# Fitting a minibinder to a ketosteroid isomerase-related protein

The target surface, on a ketosteroid isomerase-related protein from Actinomycetes, spans several helices and neighboring loops, mixing nonpolar side chains with charged ones. An 84-residue helical minibinder covers it.

Target sequence: MTERDHGVAGPREIVERLRRGLLGEAGAVEFTEDAVYETPFALPGMARRFTGRAAIQRHLADRAAEGMRAALDIREAVATIYDTTDPEVVAFEFDLSGVRSENAAALAGTPFRFTSSIGVLRARDGQIAHWRDFPNFLGGAEAAGALPRLAALLGGQTMP

Starting binder sequence: GDDEEVFERLLKGIKDPEEAELLKLVFRAAGGNMNKMYFILMFLPDEKLKEFKKYVKEKGVDIKDPKEMAKAFKKFLKEFIFSR

Here is the predicted structure of the unmutated complex.
Amino acid sequence: MTERDHGVAGPREIVERLRRGLLGEAGAVEFTEDAVYETPFALPGMARRFTGRAAIQRHLADRAAEGMRAALDIREAVATIYDTTDPEVVAFEFDLSGVRSENAAALAGTPFRFTSSIGVLRARDGQIAHWRDFPNFLGGAEAAGALPRLAALLGGQTMP
Amino acid sequence: GDDEEVFERLLKGIKDPEEAELLKLVFRAAGGNMNKMYFILMFLPDEKLKEFKKYVKEKGVDIKDPKEMAKAFKKFLKEFIFSR
Repeated sequence: MTERDHGVAGPREIVERLRRGLLGEAGAVEFTEDAVYETPFALPGMARRFTGRAAIQRHLADRAAEGMRAALDIREAVATIYDTTDPEVVAFEFDLSGVRSENAAALAGTPFRFTSSIGVLRARDGQIAHWRDFPNFLGGAEAAGALPRLAALLGGQTMP
Repeated sequence: GDDEEVFERLLKGIKDPEEAELLKLVFRAAGGNMNKMYFILMFLPDEKLKEFKKYVKEKGVDIKDPKEMAKAFKKFLKEFIFSR
């Protein structure tokens, strides 16, 4: 075993870097050139799979610009990480809490707390090779005060 | 593309014309991308979407041009949502 093997970030460290990114730390995580990012529980019509570093980075940058930080001021992020029998792979949960931002209208300034996602992540050479991401869309919409709108949008086509 | 077809099917289920127009606004603000549309809808309250609608009207943005609408939305977010 060489010193270089001990210096390469494993999947636990990569998840910890993702956790810090939720609190605003930039540039912490890289994808392999041929990485795959998936969202198997995506809402109807959402893309569920992105292949390649560029496509994934573009998607995640767009998501950050138009995502939960508009309504939620995230003050704490907790990662619960589960090792697997494959040393390249971990499963994990993120729990977020904080205060609803001034953009949350009537809910502004109130506390929120929810499990934001679970994931399964494979690391290779200190980078993300494969990430199956399972966001808690209902919990996020509830935290942001948008659950009734989301429910109406998704269910309205089949209800009088 | 595929996103436009999915959006049109979703839109057919919306009976309130004001809600339908709001969804069209948001889909164009998302640059015709369903994922972005959902994130905007989940995390930007109705009050802020109404402000964006006024913003594009006042600026004379071509609402038929998804690139112009997406550009306007990014500027709106920077100036009015994330400016603090």

Every structure and outcome here expresses a computational view of the interface, not a laboratory measurement. Substitutions always belong to the binder, and each variant is built from and compared with the working design, the best so far.

## Helix 3 and its flanks

What happens with p.Asp3Asn in helix 1, p.Asn35Gln and p.Lys36Arg in helix 3, and p.Leu77Pro in helix 5? The variant is disfavored by the calculation and is dropped. Arg36 adds a salt bridge to target Glu66, but Gln35 loses target His59 and the hydrogen bond to the target's Ala47 backbone. Proline may also distort helix 5, where binder Ile81 loses its backbone hydrogen bond to target Asn103.

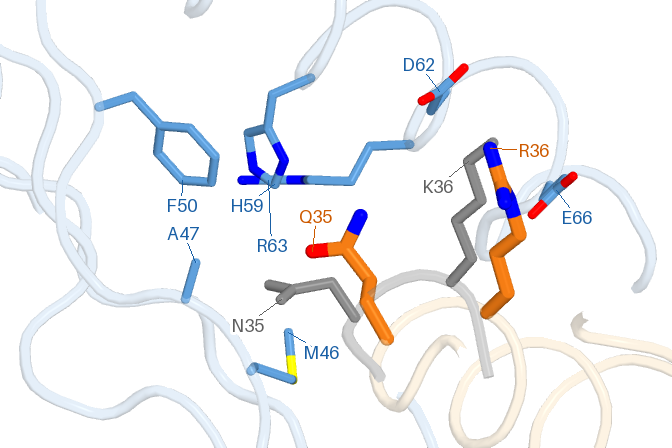
The p.Asn35Gln and p.Lys36Arg sites, with old side chains gray, new ones orange, and target residues including Met46, Ala47, Asp62 and Glu66 blue. Only one of the repeated predictions is pictured each time, with dashes for its possible hydrogen bonds; the discussion ignores those that don't recur across predictions.

How do p.Leu10Met in helix 1, p.Phe73Tyr in helix 5, and the loop substitutions p.Leu44Gln and p.Arg84Tyr fare? They are predicted to diminish binding and are set aside. Met10 keeps its packing but loses a backbone hydrogen bond to target Gln157. Tyr73 only grazes target Glu66, Tyr84 leaves target Glu102, and binder Ile81 releases target Ala70 and Asn103. Several small losses may add up.

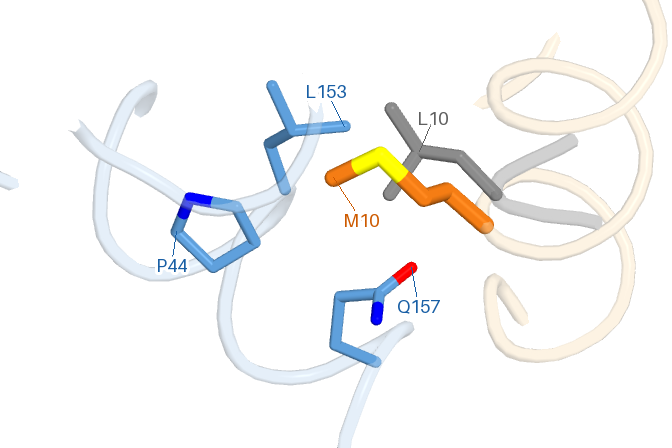
The p.Leu10Met site beside target Pro44, Leu153 and Gln157.

What about p.Leu41Ile in helix 3 with p.Asp46Glu in helix 4? Predicted binding is about the same, so the working design stands. Ile41 preserves the packing and backbone hydrogen bond with target Arg149. The longer Glu46 loses the salt bridge to that arginine, suggesting that this charge pair is dispensable here.

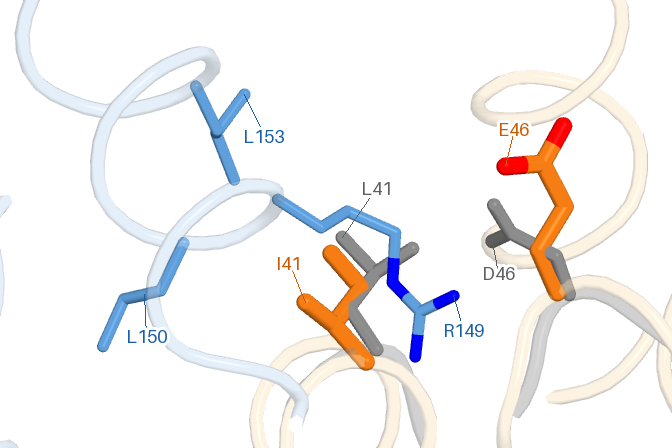
The p.Leu41Ile and p.Asp46Glu sites with target Arg149, Leu150 and Leu153.

## Helix 3 and the target's nonpolar side chains

What follows from p.Phe39Pro, p.Ile40Leu and p.Phe43Met in helix 3, plus p.Leu49Arg in helix 4? The variant is strongly disfavored by the calculation and is discarded. It cannot be placed reliably, so its contacts are unknown. Previously, Phe39 lay against target Met46 and Arg63, and Phe43 against target Gly67, Met68, Gly140 and Ala144. Proline, lacking a backbone amide hydrogen, plausibly disrupts this helix.

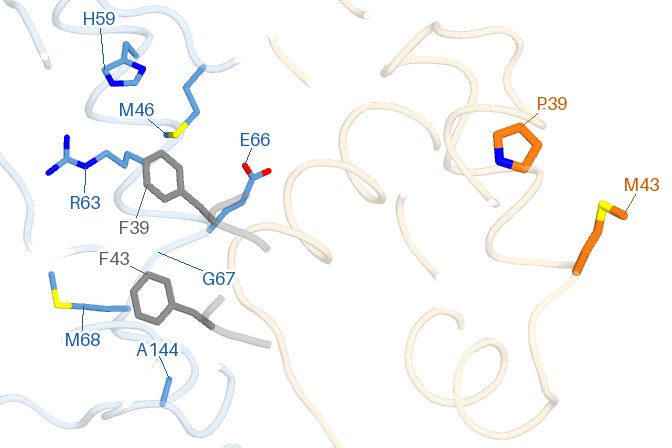
The p.Phe43Met and p.Phe39Pro sites, overlaid on the earlier design's pose, near target Met46, Arg63, Gly67 and Met68.

How does helix 3 respond to p.Leu41Phe and p.Met42Ile? The pair is predicted to boost binding and enters the working design. Phe41 keeps its hold on target Arg149 and also reaches target Leu153. Ile42 rests on target Ala141 and Leu150, whereas methionine met target Phe137. Broader nonpolar packing is a likely reason, though neither substitution can be credited separately.

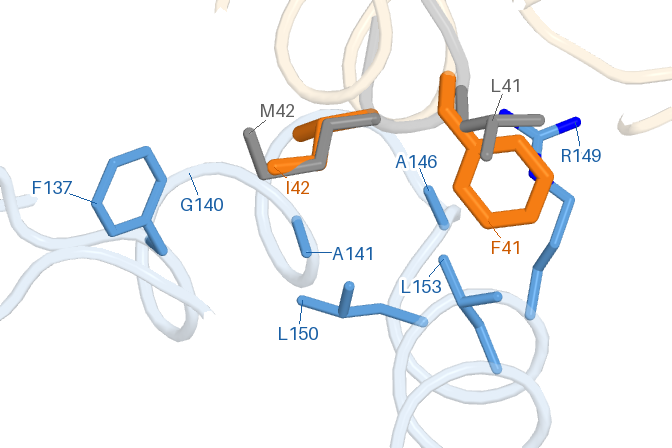
The p.Met42Ile and p.Leu41Phe sites among target Phe137, Ala141, Arg149, Leu150 and Leu153.

What do p.Leu23Phe in helix 2 and p.Phe39Met in helix 3 bring? The prediction hardly moves, and neither is kept. Phe23 meets target Leu153 as leucine did. Met39 retains target Arg63 and Phe137 while exchanging target Met46 for Glu66, apparently an even trade.

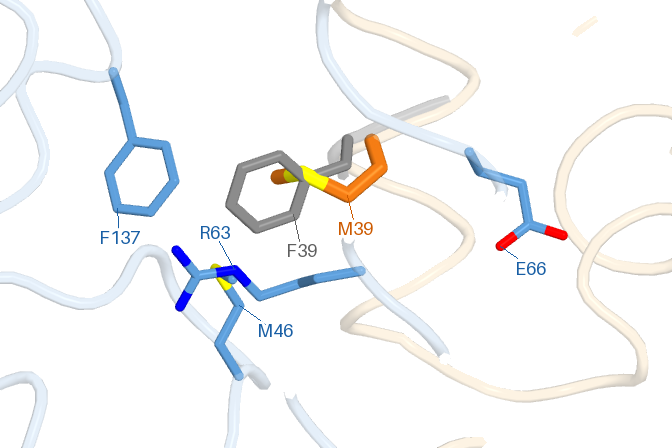
The p.Phe39Met site with target Met46, Arg63, Glu66 and Phe137.

What if p.Tyr38Val in helix 3 accompanies the loop substitutions p.Lys15Gln, p.Leu44Glu and p.Pro45Gln? This set is predicted to diminish binding greatly and is dropped. No dependable arrangement of the complex emerges. Tyr38 had covered target Leu43, Met46, Leu150 and Leu153 and hydrogen-bonded to the target's Pro44 backbone. Valine is probably too short to span that patch, although the altered loops may contribute.

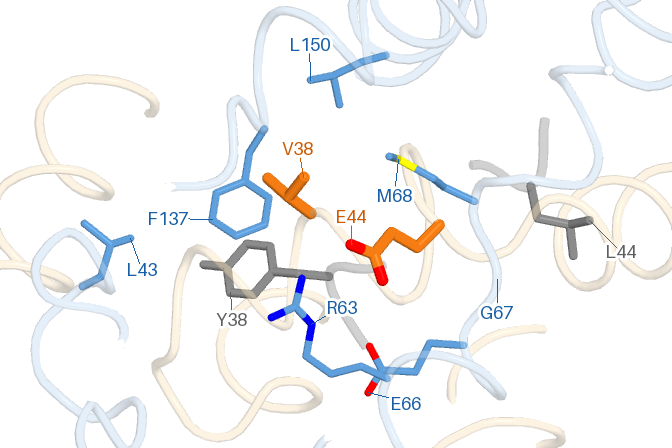
The p.Tyr38Val and p.Leu44Glu sites, shown with target Leu43, Arg63, Phe137 and Leu150.

Where do p.Lys36Arg and p.Tyr38Leu, both in helix 3, lead? The variant is heavily disfavored by the calculation, and the working design stays. Arg36 forms a salt bridge with target Glu66, but Leu38 loses target Leu150 and the hydrogen bond to target Pro44. Binder Met34 and Asn35 also lose contacts with that target loop. Perhaps leucine cannot seat the helix as a broad ring does.

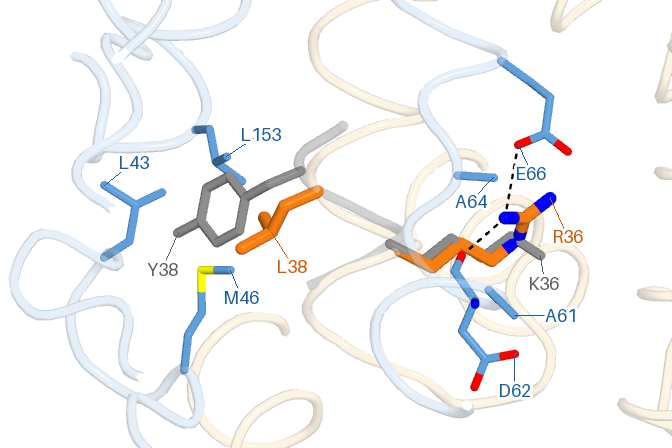
The p.Tyr38Leu and p.Lys36Arg sites near target Leu43, Met46, Asp62, Glu66 and Leu153.

## Helices 2 and 3 around target Leu153

How does p.Glu19Leu in helix 2 combine with p.Phe39Met? The pair is favored by the calculation and is carried forward. Leu19 settles against target Ala152, which glutamate only brushed, while Met39 keeps just target Arg63. Since p.Phe39Met appeared earlier in a neutral pair, replacing a charge beside nonpolar surface may be what helps, but this is an inference.

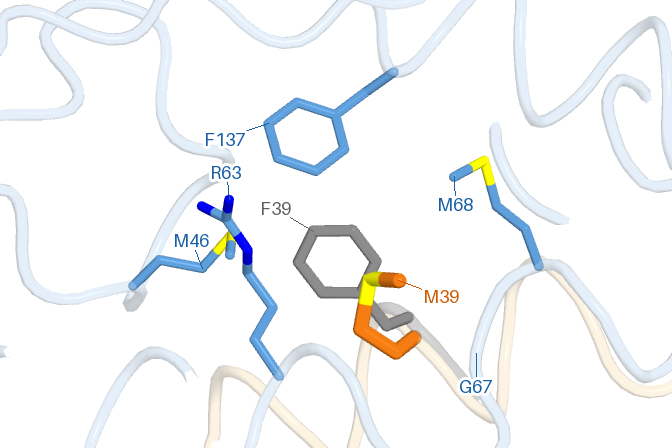
The p.Phe39Met site beside target Met46, Arg63 and Phe137.

What comes of p.Leu23Phe in helix 2, p.Asn35Asp and p.Phe41Val in helix 3, and p.Ile81Val in helix 5? Together they are predicted to boost binding, and all join the working design. Phe23 extends from target Leu153 to Arg149 and Ala152, although binder Leu19 loses that alanine. Val41 adds target Leu150, and binder Tyr38 gains target Leu150 and Leu154. Asp35 keeps asparagine's partners, and Val81 retains the backbone hydrogen bond to target Asn103. Phe23 brought no evident gain alongside Phe41, so the smaller valine may make room for it.

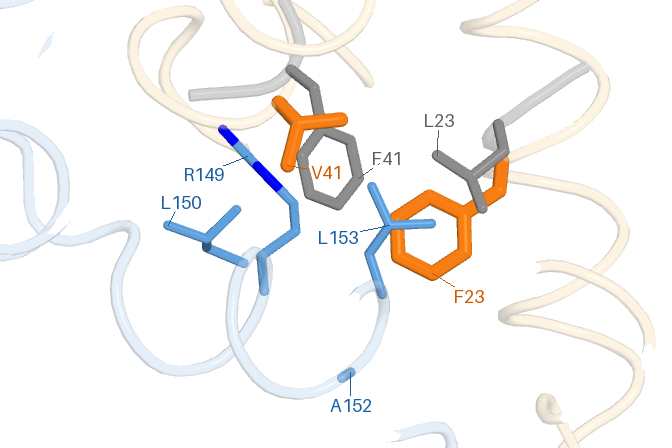
The p.Phe41Val and p.Leu23Phe sites with target Arg149, Leu150, Ala152 and Leu153.

What is the effect of p.Lys36Arg and p.Met37Phe in helix 3? The calculation shows no clear preference, so neither is adopted. Arg36 shifts the salt bridge from target Asp62 to Glu66. Phe37 touches target Leu153 as methionine did, while binder Val41 loses it, so the extra bulk seems only to redistribute packing.

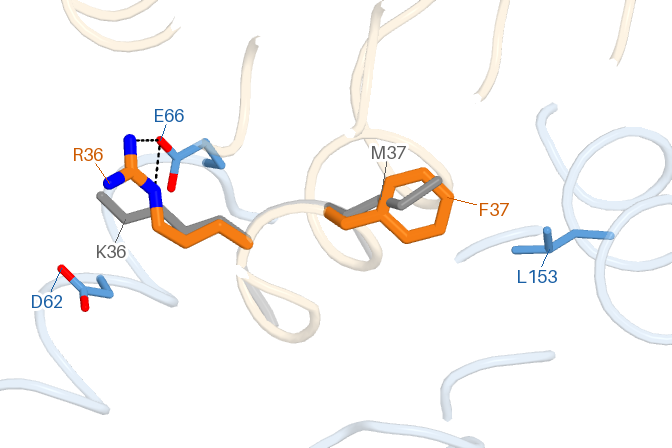
The p.Lys36Arg and p.Met37Phe sites near target Asp62, Glu66 and Leu153.

## The length of helix 3 and its surroundings

How do p.Asn33Leu, in the loop before helix 3, and p.Ile42Val within that helix turn out? They are predicted to diminish binding sharply and are left behind. Leu33 gives up a glancing contact with target Asp62. Val42, one carbon smaller, keeps target Ala141 and Leu150 but loses Phe137. It may underfill the site, yet Ile42 also lacked that contact when introduced, so the contacts do not fully explain the drop.

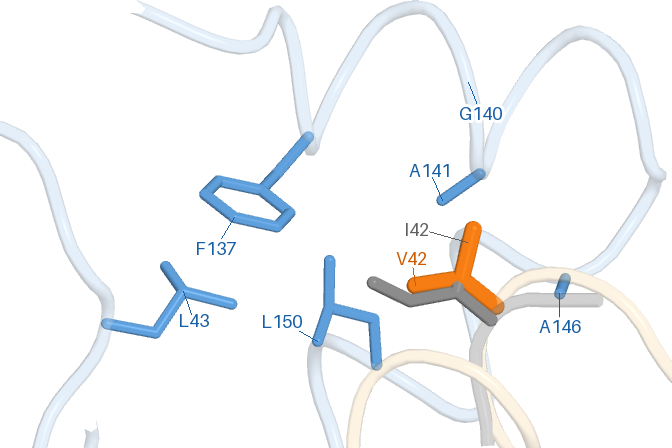
The p.Ile42Val site among target Phe137, Ala141 and Leu150.

What happens when helix 3 takes p.Asp35Met and p.Tyr38Phe? Predicted binding stays roughly level, leaving the working design unchanged. Met35 adds packing against target Asp62 and Arg63. Phe38 loses target Leu150 and the hydrogen bond to target Pro44, as leucine did, yet this variant holds up. The ring therefore seems more important than the hydroxyl, unless Met35 is compensating.

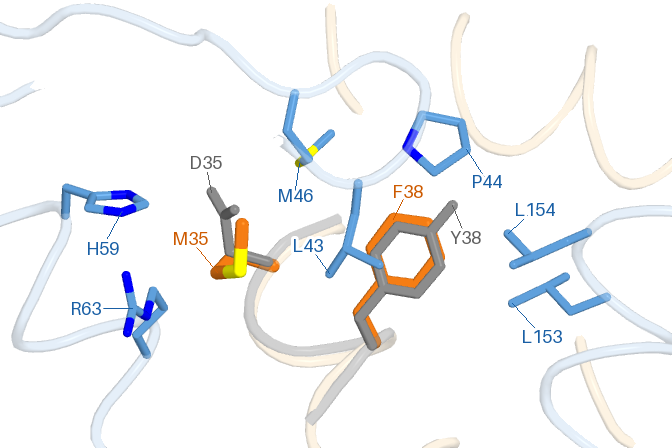
The p.Tyr38Phe and p.Asp35Met sites with target Pro44, Met46, His59, Arg63 and Leu153.

And p.Ile14Val, in the loop after helix 1, with p.Val41Ile? The calculation is essentially indifferent, and the pair is not retained. Val14 packs against target Leu153, while Ile41 and binder Met37 lose it. Ile41 still meets target Leu150 and bonds through its backbone to target Arg149, which may be enough to preserve the fit.

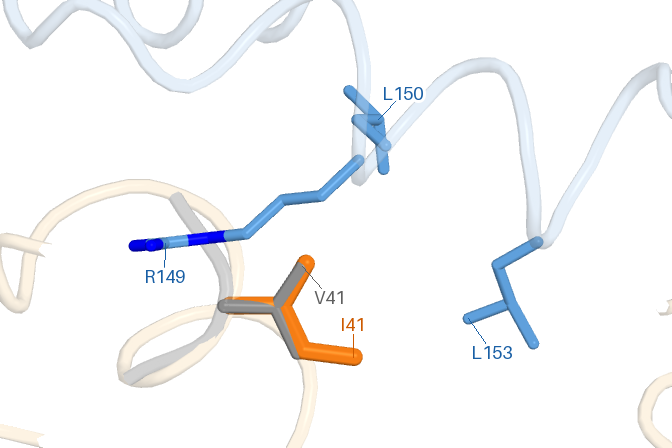
The p.Val41Ile site beside target Arg149, Leu150 and Leu153.

What do p.Phe23Thr in helix 2 and p.Ile42Lys in helix 3 do? They are strongly disfavored by the calculation and are discarded. Thr23 scarcely reaches target Leu153, and Lys42 leaves target Ala141 and Leu150, lying against target Phe137 and Gly140. Removing a ring and placing a charge in nonpolar surroundings could both be costly.

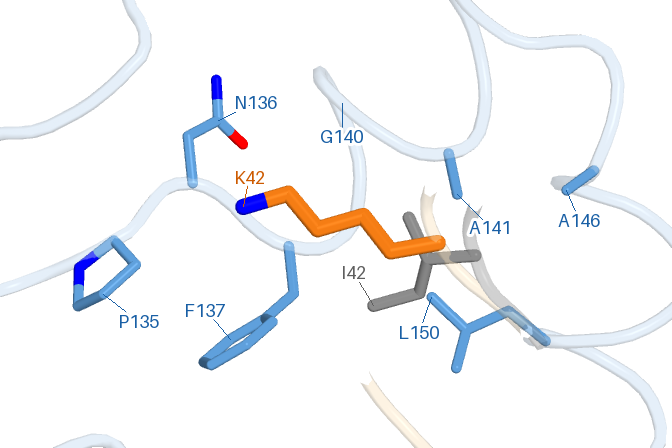
The p.Ile42Lys site among target Phe137, Gly140, Ala141 and Leu150.

How does the binder take p.Leu10Arg, p.Phe23Met, p.Phe43Met and p.Phe80Pro, in helices 1, 2, 3 and 5? The variant is predicted to diminish binding greatly and is not kept. Arg10 gains a hydrogen bond to the target's Leu154 backbone, but Met23 loses target Ala152 and Leu153. Met43 picks up target Ala70 while losing target Met68, Gly140 and Ala144. Lost aromatic packing and a proline within a helix are both plausible causes.

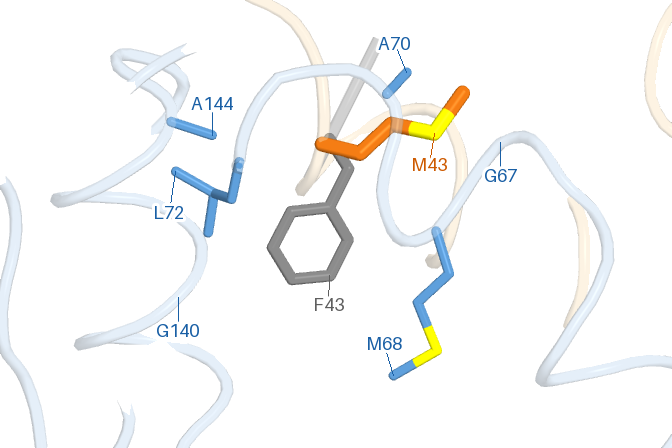
The p.Phe43Met site near target Gly67, Met68, Ala70, Gly140 and Ala144.

## The whole interface

The best design overall carries p.Glu19Leu, p.Leu23Phe, p.Asn35Asp, p.Phe39Met, p.Leu41Val, p.Met42Ile and p.Ile81Val. It is strongly favored by the calculation over the start, and its interface is confidently predicted.

Final binder sequence: GDDEEVFERLLKGIKDPELAELFKLVFRAAGGNMDKMYMIVIFLPDEKLKEFKKYVKEKGVDIKDPKEMAKAFKKFLKEFVFSR

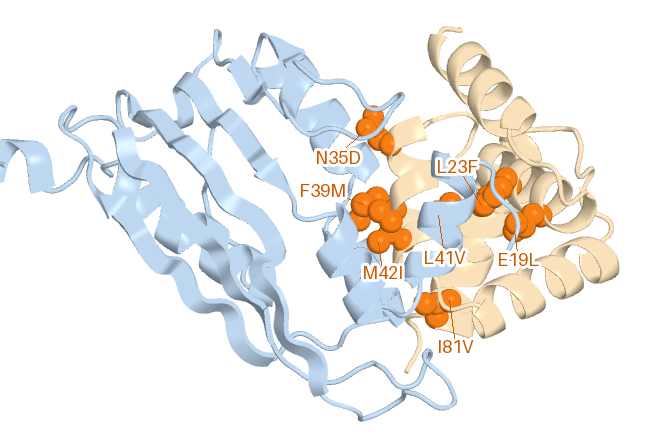
The whole final complex, with the target pale blue, the binder pale orange, and side chains that differ from the start as orange spheres.

The predictions favor a binder whose helix 3 presents a closely fitted nonpolar face. That means an aromatic ring at position 38 across target Leu43, Met46 and Leu153, isoleucine at 42 against target Ala141 and Leu150, and phenylalanine at 43 over target Gly67 and Gly140. Around target Arg149 and Leu153, they favor phenylalanine at binder position 23 paired with a compact valine at 41, whose backbone bonds to that arginine. Leucine at 19 may help, while binder positions 35, 37, 39 and 46 appear to allow some variety.

Because substitutions always came in groups, these preferences remain inferences. The predictions argue against prolines within helices 3 and 5, against removing the rings at 23, 38 or 43, and against a smaller or charged side chain at 42.